User: The target is a zinc finger protein from Micromonosporaceae, possibly a single domain: MTNGANTPAGDRPYRQDPVLGWGDDVASWPWEPWLEHEVQLGWRKAGNCPYCEHPMTVHQTRQRYTSSVEWKHAQCNCGYPHEGRPTDEPVKGCGQQADIRAAAS

The starting binder is a nanobody: EVQLVESGGGLVQPGGSLRLSCAASGFTSYNTISSWVRQAPGKGLEWVATIIDYTGTIDYVDSVKGRFTISRDNAKKSLYLQMNSLRAEDTAVYYCAKLDVGGDEKYYRGQGTLVTVSS

Co-folded model of the target and the binder:
């Protein structure tokens, strides 16, 4: 009875094959300074995952490859259950990932 | 219930080494970002090092680069800070901290462990 197209977004199965536009959507979220106790640790962005619609984040430390690295790997880290996710998967999300433009250093 | 417990602090001479440990419990995944922060006597908190637990990306404050190494053991749910070539200015209470980045982003910090670097 379940198929990914008809399943409510929050119940969607674990899926590593990219859904169209996932990376572009995450890349469109603004980078903001990532601060703890007035110390800037780097940059972050947050939004609802374009596939599973759970909250997710992307964090980039202020240390980078210096001036020339222009992209960073983003991966859904929502923490919610998704049917079919391997039990030993270190990142607990929906399986979606993409390279996106890195924050300015 | 989340708990962070630091250990490994103590008195050491300049040039010496210490290894700090942080035992973490109550987290359900590696969707966390781990840090060491420190507070010297009479000063505010200073960020020291960070590891993004699920990617392994690491960064340090400039003053400790080349001397300190952050690491973790996800199976033991432990975070470490190897501190070499210690200097008097490294004297501080060292806290481990974790940001749980799933959902609502909750920040946790332990009670700290004292490192004193003195002749």
């Amino acid at each position: 009875m379940t198929n990914g197209a008809n399943t409510p977004a929050g119940d969607r199965p674990y899926r590593q094959d990219p859904v169209l536009g996932w990376g572009d959507d995450v890349a469109s979220w603004p980078w903001e300074p990532w601060l703890e106790h007035e110390v800037q640790l780097g940059w972050r962005k947050a939004g609802n995952c374009p596939y599973c619609e759970h909250p997710m984040t992307v964090h980039q430390t202020r240390q980078r490859y210096t001036s020339s690295v222009e992209w960073k790997h983003a991966q859904c880290n929502c923490g919610y259950p998704h049917e079919g996710r391997p039990t030993d998967e270190p990142v607990k999300g929906c399986g979606q990932q993409a390279d996106i433009r890195a924050a300015a250093s | 219930e989340v708990q962070l417990v630091e250990s490994g602090g103590g008195l050491v001479q300049p040039g010496g080494s210490l290894r700090l440990s942080c035992a973490a419990s109550g987290f359900t995944s590696y969707n966390t970002i781990s840090s060491w922060v420190r507070q010297a006597p009479g000063k505010g908190l200073e960020w020291v090092a960070t590891i993004i637990d699920y990617t392994g990306t690491i960064d340090y404050v400039d003053s400790v680069k080349g001397r300190f190494t952050i690491s973790r053991d996800n199976a033991k749910k432990s975070l470490y800070l190897q501190m070499n070539s210690l200097r008097a200015e490294d004297t501080a209470v060292y806290y481990c901290a974790k940001l749980d980045v799933g959902g609502d982003e909750k920040y946790y910090r332990g009670q700290g462990t004292l490192v004193t670097v003195s002749s």

Where does it sit?

Reply: Across target strands bearing Trp34, Leu41, Arg44 and His59, and loops around Thr61, Asn77 and Val91. Numbering is sequential along each chain, not an antibody scheme. All structures and binding effects here are computed, not measured. Each mutant is compared with the template, the best binder so far.

User: Is Thr50Gln+Gly103Met predicted to bind more tightly or more loosely?

Reply: Thr50 in CDR2 grazes target Trp34, Leu41 and Thr61; Gly103 in CDR3 grazes target Pro55 and Cys78. Far more loosely, by prediction. No reliable pose emerges to explain why.

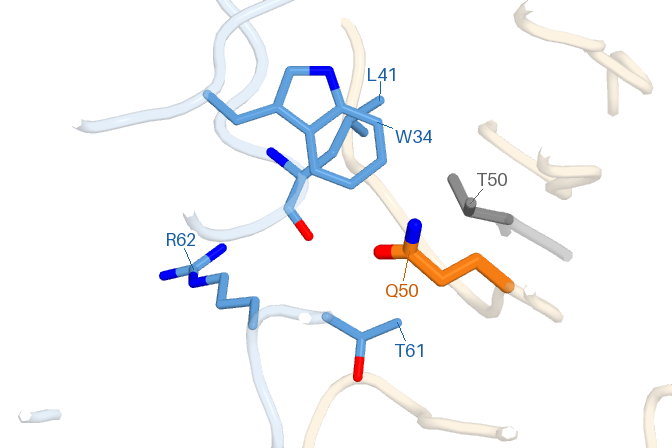
Thr50Gln beside target Trp34, Leu41 and Thr61, with the old side chain gray, the new orange and target residues blue. Each close-up shows one of several predicted models, with close polar atoms joined by dashes; some don't hold up in repeat predictions, and the text doesn't count them.

User: Would Asn31Gly+Asp59Asn make the complex more or less stable?

Reply: Asn31 in CDR1 hydrogen-bonds to the target backbone at Asn77 and Lys92; Asp59 in CDR2 rests against target Thr61. Much less stable in the model, with no dependable pose. Glycine cannot make those side-chain bonds, which may contribute.

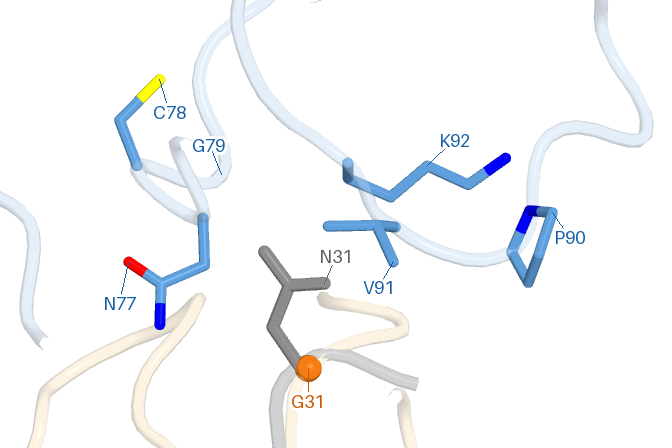
Asn31Gly, overlaid on the template pose, near target Asn77 and Lys92.

User: How does Asp59Tyr+Gly103Phe look?

Reply: Asp59 meets target Thr61, and Gly103 skims target Pro55 and Cys78. Very poor: predicted binding deteriorates sharply. The placement is uncertain; perhaps two added rings are hard to accommodate.

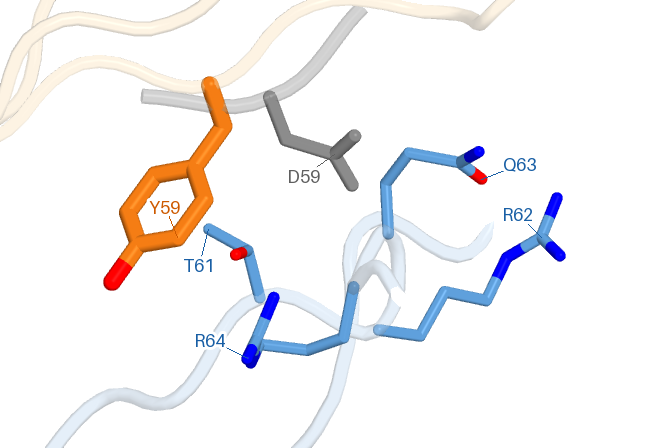
Asp59Tyr near target Thr61, Arg62 and Gln63.

User: Rate Tyr30Met+Asp59Asn for predicted affinity.

Reply: Tyr30 in CDR1 brushes target Pro90, while Asp59 contacts target Thr61. Negative, as modelled. Asn59 hydrogen-bonds to Thr61, but binder framework Trp47 loses target Arg62, possibly outweighing that gain.

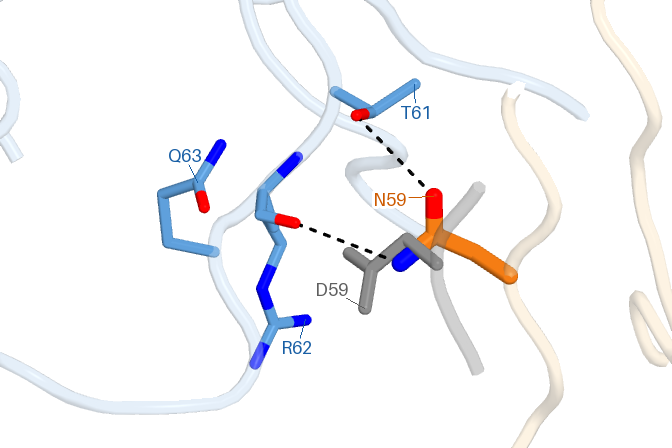
Asp59Asn beside target Thr61 and Arg62.

User: Is Asn31Arg+Asp59Gly an upgrade?

Reply: These again replace the partners of target Asn77, Lys92 and Thr61. No, a large predicted downgrade, without a trustworthy pose. Disturbing two separate contact patches may be too costly.

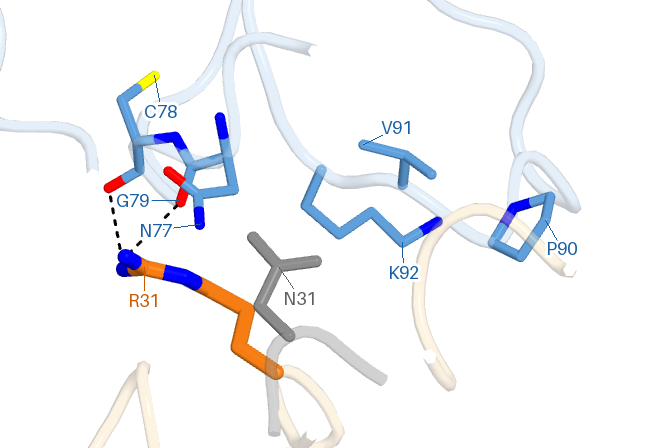
Asn31Arg near target Asn77 and Lys92.

User: Would I regret ordering Asn31Tyr+Gly102Met?

Reply: Asn31 bonds to the target backbone, and Gly102 in CDR3 lightly touches target Asn77 and Cys78. Probably; predicted binding gets far worse. With no settled pose, the cause is unclear.

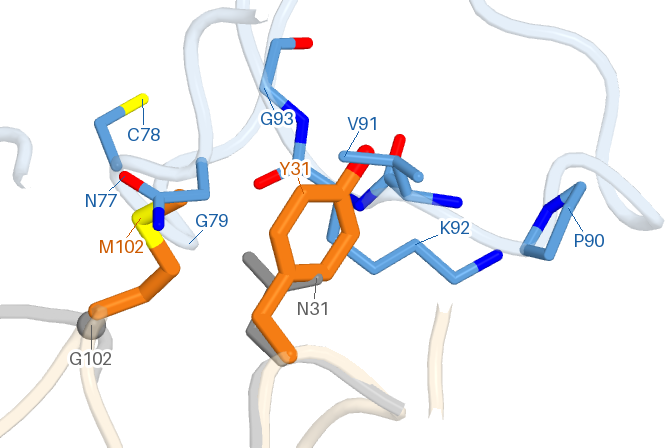
Asn31Tyr+Gly102Met, overlaid on the template pose, near target Asn77, Cys78 and Lys92.

User: Is Tyr54Val+Ile58Thr+Asp59Glu expected to be tighter or looser?

Reply: In CDR2, Tyr54 hydrogen-bonds to target Asn77 and leans on target Val91; Ile58 grazes target Gln63, and Asp59 meets target Thr61. Far looser, by prediction, with no convincing pose. Valine may be too short to replace the ring.

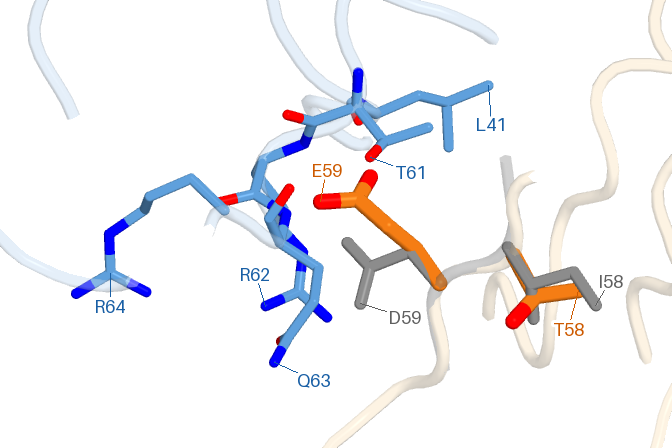
Ile58Thr+Asp59Glu, overlaid on the template pose, near target Thr61 and Gln63.

User: What would Thr57Glu+Asp104Arg do to the complex's stability?

Reply: Binder Thr57 in CDR2 just reaches target Thr61; Asp104 in CDR3 has no steady partner. The modelled complex is more stable, and this becomes the template. Glu57 lies against Thr61 and forms a salt bridge with target Lys72, while Arg104 brushes target Pro55. The charge pair plausibly helps, though neither edit is tested alone.

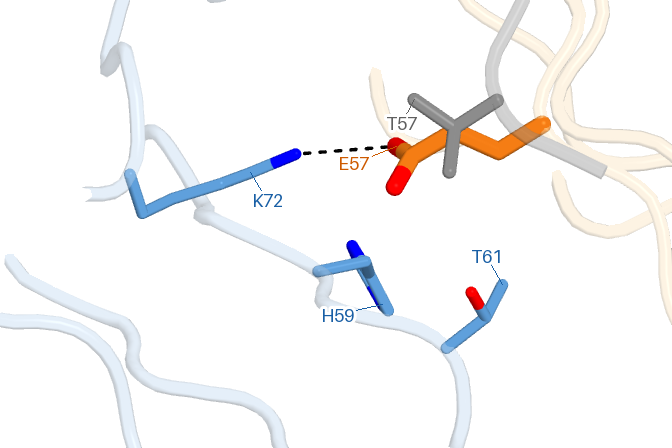
Thr57Glu beside target Thr61 and Lys72.

User: How does Ile33Asn+Val101Asn look?

Reply: Ile33 in CDR1 sits against target Trp34 and His59; Val101 in CDR3 skims target Thr57, His59 and Asn77. Poor; predicted binding deteriorates. Asn33 hydrogen-bonds to His59 and Asn101 meets target Gly79, but binder Asn31 loses its bonds to the target backbone. Polar groups may substitute badly for hydrophobic packing here.

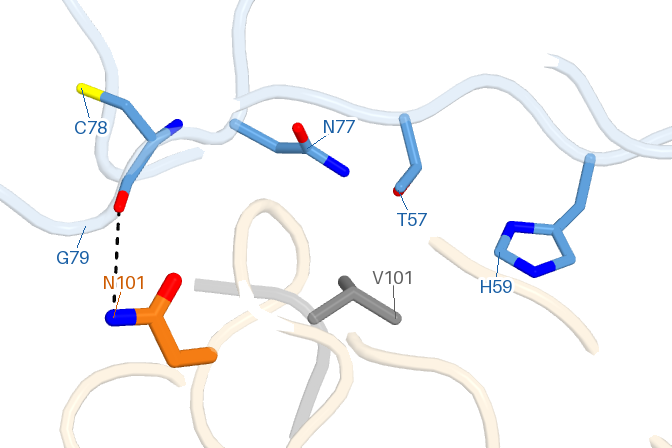
Val101Asn near target His59, Asn77 and Gly79.

User: Is Val101Ile+Gly103Lys positive, negative or null?

Reply: Val101 grazes target His59, and in this template Gly103 shares a backbone hydrogen bond with target Cys78. Negative for predicted affinity. Ile101 presses on His59 and Lys103 on target Tyr80, but binder Glu105 loses target Thr57 and His59, a possible cause.

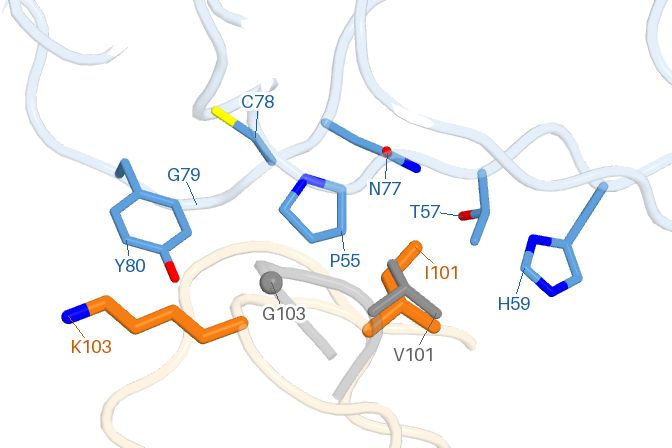
Val101Ile+Gly103Lys near target His59, Cys78 and Tyr80.

User: Is Ser35Arg+Ile52Tyr+Leu99Thr an upgrade?

Reply: Ser35 in CDR1 hydrogen-bonds to target Glu36. Ile52 in CDR2 contacts target His59, which Leu99 in CDR3 only brushes. No, a steep predicted downgrade. The pose is unresolved; two larger side chains may crowd the strands.

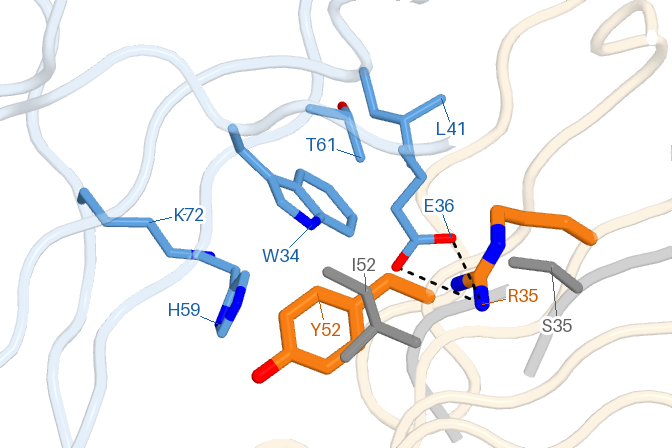
Ser35Arg+Ile52Tyr near target Trp34, Glu36 and His59.

User: Is Thr50Lys+Glu105Lys an order I'd regret?

Reply: Thr50 now nestles against target Trp34 and Leu41. Glu105 in CDR3 salt-bridges target Arg44 and hydrogen-bonds to target His59. Probably; computed binding is far worse, with no reliable pose. Lysines would likely repel Arg44 and bury charge in a hydrophobic patch.

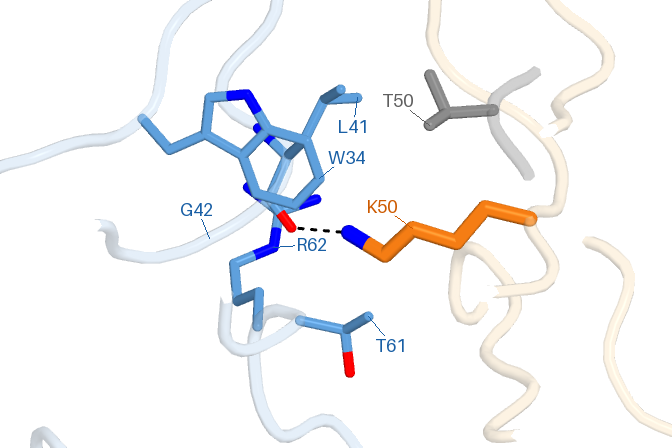
Thr50Lys beside target Trp34 and Leu41.

User: Is Leu99Ala+Tyr107Phe expected to tighten or loosen binding?

Reply: Leu99 skims target His59; Tyr107 in CDR3 hydrogen-bonds to target His37. Binding is predicted to loosen. Both new residues contact target Trp34, and Phe107 also meets target Glu36, but the His37 bond disappears. The missing hydroxyl may matter.

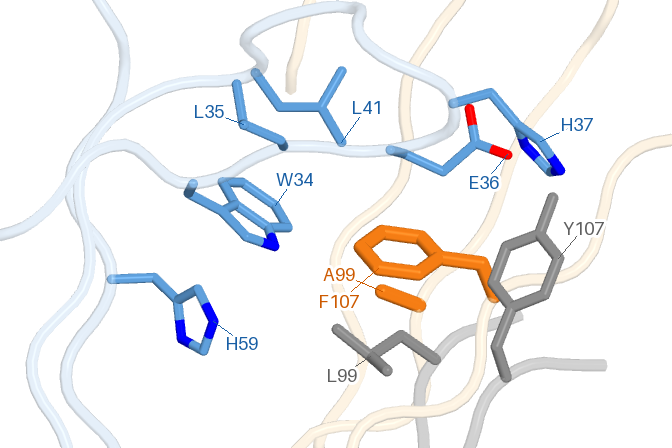
Leu99Ala+Tyr107Phe near target Trp34, Glu36 and His37.

User: With Gly103Pro+Glu105Asp, is the complex more or less stable?

Reply: Gly103 bonds to target Cys78; Glu105 engages target Arg44, Thr57 and His59. Less stable, as modelled. Pro103 meets target Tyr80 without the Cys78 bond, and Asp105 keeps only the salt bridge. Proline lacks a backbone NH and aspartate is shorter, so either could contribute.

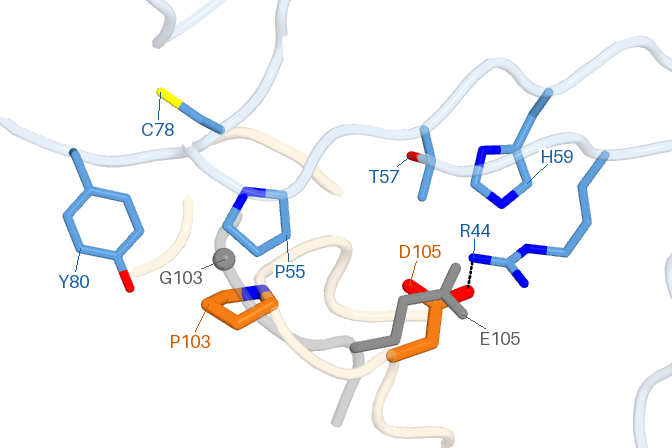
Gly103Pro+Glu105Asp near target Arg44, His59 and Tyr80.

User: How does Thr50Phe+Glu57Thr look?

Reply: Thr50 touches target Trp34 and Leu41; Glu57 pairs with target Lys72. Very poor; predicted binding falls steeply. Phe50 adds contact with target Thr61, but the salt bridge goes, as does binder Tyr54's bond to target Asn77. Lost charge pairing and added bulk may both hurt.

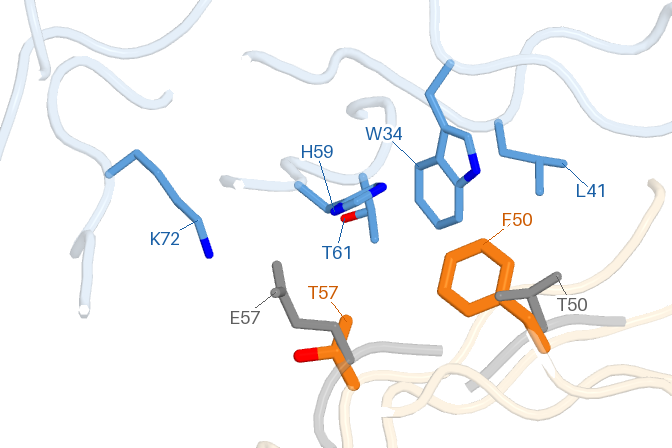
Thr50Phe+Glu57Thr near target Trp34, Thr61 and Lys72.

User: Rate Ile33Leu+Thr50Phe.

Reply: Ile33 contacts target Trp34 and His59; Thr50 contacts target Trp34 and Leu41. Strongly negative for predicted affinity. Those contacts survive, but binder Glu105 loses its His59 bond. Phe50 features in two large declines, suggesting excess bulk, although it is never isolated.

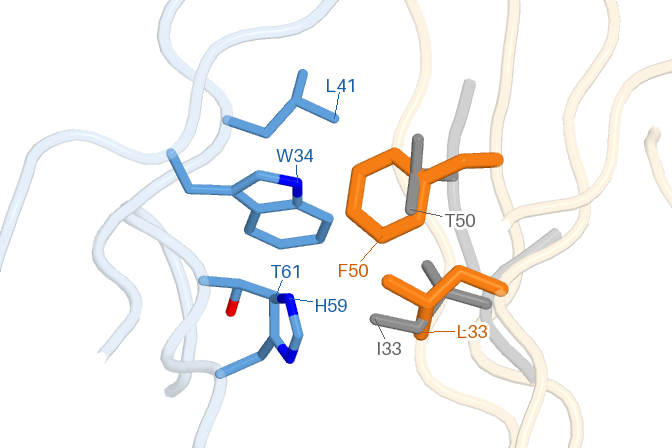
Ile33Leu+Thr50Phe near target Trp34, Leu41 and His59.

User: Is Tyr54Trp+Gly102Ser+Gly103Gln an upgrade?

Reply: Tyr54 engages target Asn77 and Val91, Gly102 skims the target's Asn77 loop, and Gly103 bonds to target Cys78. Yes, a predicted upgrade, and the new template. Trp54 keeps Val91 but loses the Asn77 bond, while Ser102 still only skims. Gln103 retains the backbone bond and adds target Tyr80, and CDR1 gains contacts with target Pro90 and Lys92. Broader packing may explain the joint gain.

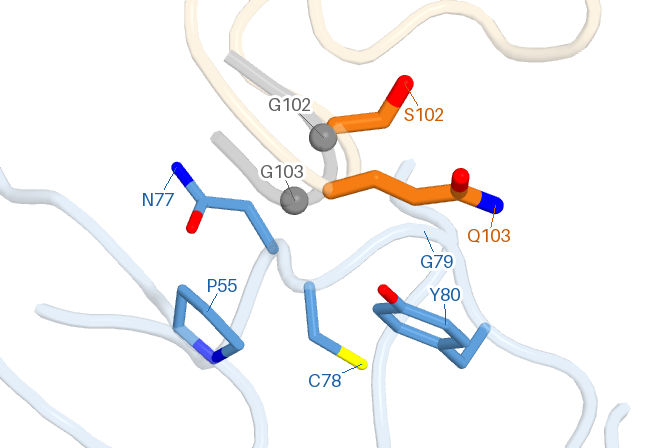
Gly102Ser+Gly103Gln near target Asn77, Cys78 and Tyr80.

User: Would I regret Tyr30Asp+Asn31Trp?

Reply: Tyr30 rests on target Pro90; Asn31 bonds to the target backbone at Asn77 and Lys92. No, predicted binding improves, and this becomes the template. Asp30 has no steady partner, while Trp31 covers target Pro90 and Val91. The pose shifts, bringing binder Leu99 against target Trp34 and His59. Hydrophobic packing may repay the lost hydrogen bonds, although Tyr31 fared badly with another partner edit and template.

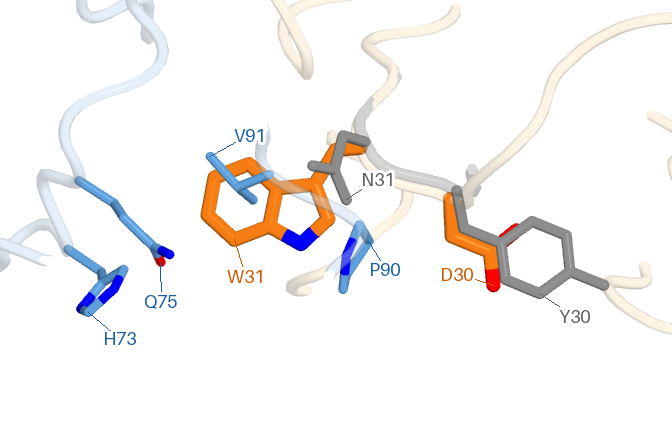
Tyr30Asp+Asn31Trp near target Pro90 and Val91, with the old binder overlaid on the new pose.

User: Is Arg104Pro+Tyr107Glu predicted to bind more tightly or more loosely?

Reply: Arg104 now lies on target Pro55 and hydrogen-bonds to target Thr57, Asn77 and Cys78, largely through its backbone. Tyr107 contacts target Glu36, His37 and Leu41. Far more loosely, by prediction. The pose changes, with Pro104 on target Val39 and Glu107 bonding to target Tyr65. Proline probably disrupts the backbone network, and glutamate may repel Glu36.

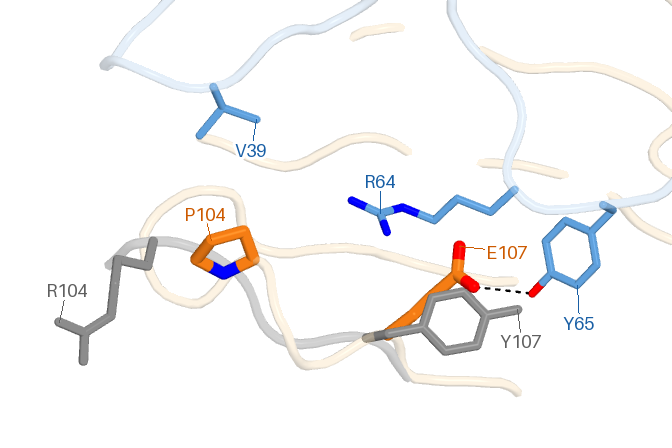
Arg104Pro+Tyr107Glu near target Val39 and Tyr65, with the old binder overlaid on the new pose.

User: Which design is best overall?

Reply: The one carrying Tyr30Asp+Asn31Trp+Tyr54Trp+Thr57Glu+Gly102Ser+Gly103Gln+Asp104Arg. Its interface is confidently modelled, and its predicted binding is far better than the starting nanobody's: EVQLVESGGGLVQPGGSLRLSCAASGFTSDWTISSWVRQAPGKGLEWVATIIDWTGEIDYVDSVKGRFTISRDNAKKSLYLQMNSLRAEDTAVYYCAKLDVSQREKYYRGQGTLVTVSS

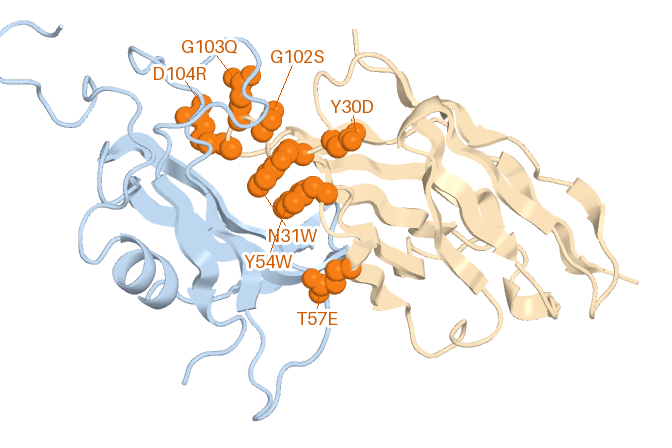
The final complex, target pale blue and binder pale orange, with side chains that differ from the start as orange spheres.

User: What does this target want from a binder?

Reply: The predictions favor hydrophobic side chains on its exposed nonpolar patches: Ile33 and Leu99 on target Trp34 and His59, Trp31 on target Pro90 and Val91, and Leu45, Trp47 and Tyr107 along the target stretch from Glu36 to Leu41. They also favor two glutamates, Glu57 for target Lys72 and Glu105 for target Arg44 and His59, plus a CDR3 backbone free to hydrogen-bond around target Asn77, especially at Arg104.

They disfavor large or charged residues at binder position 50, a polar residue at 33, shortening or reversing the charge of Glu105, replacing Asp59 or Tyr107, and proline at 103 or 104. Every mutant combines edits, so these single-position preferences remain inferences.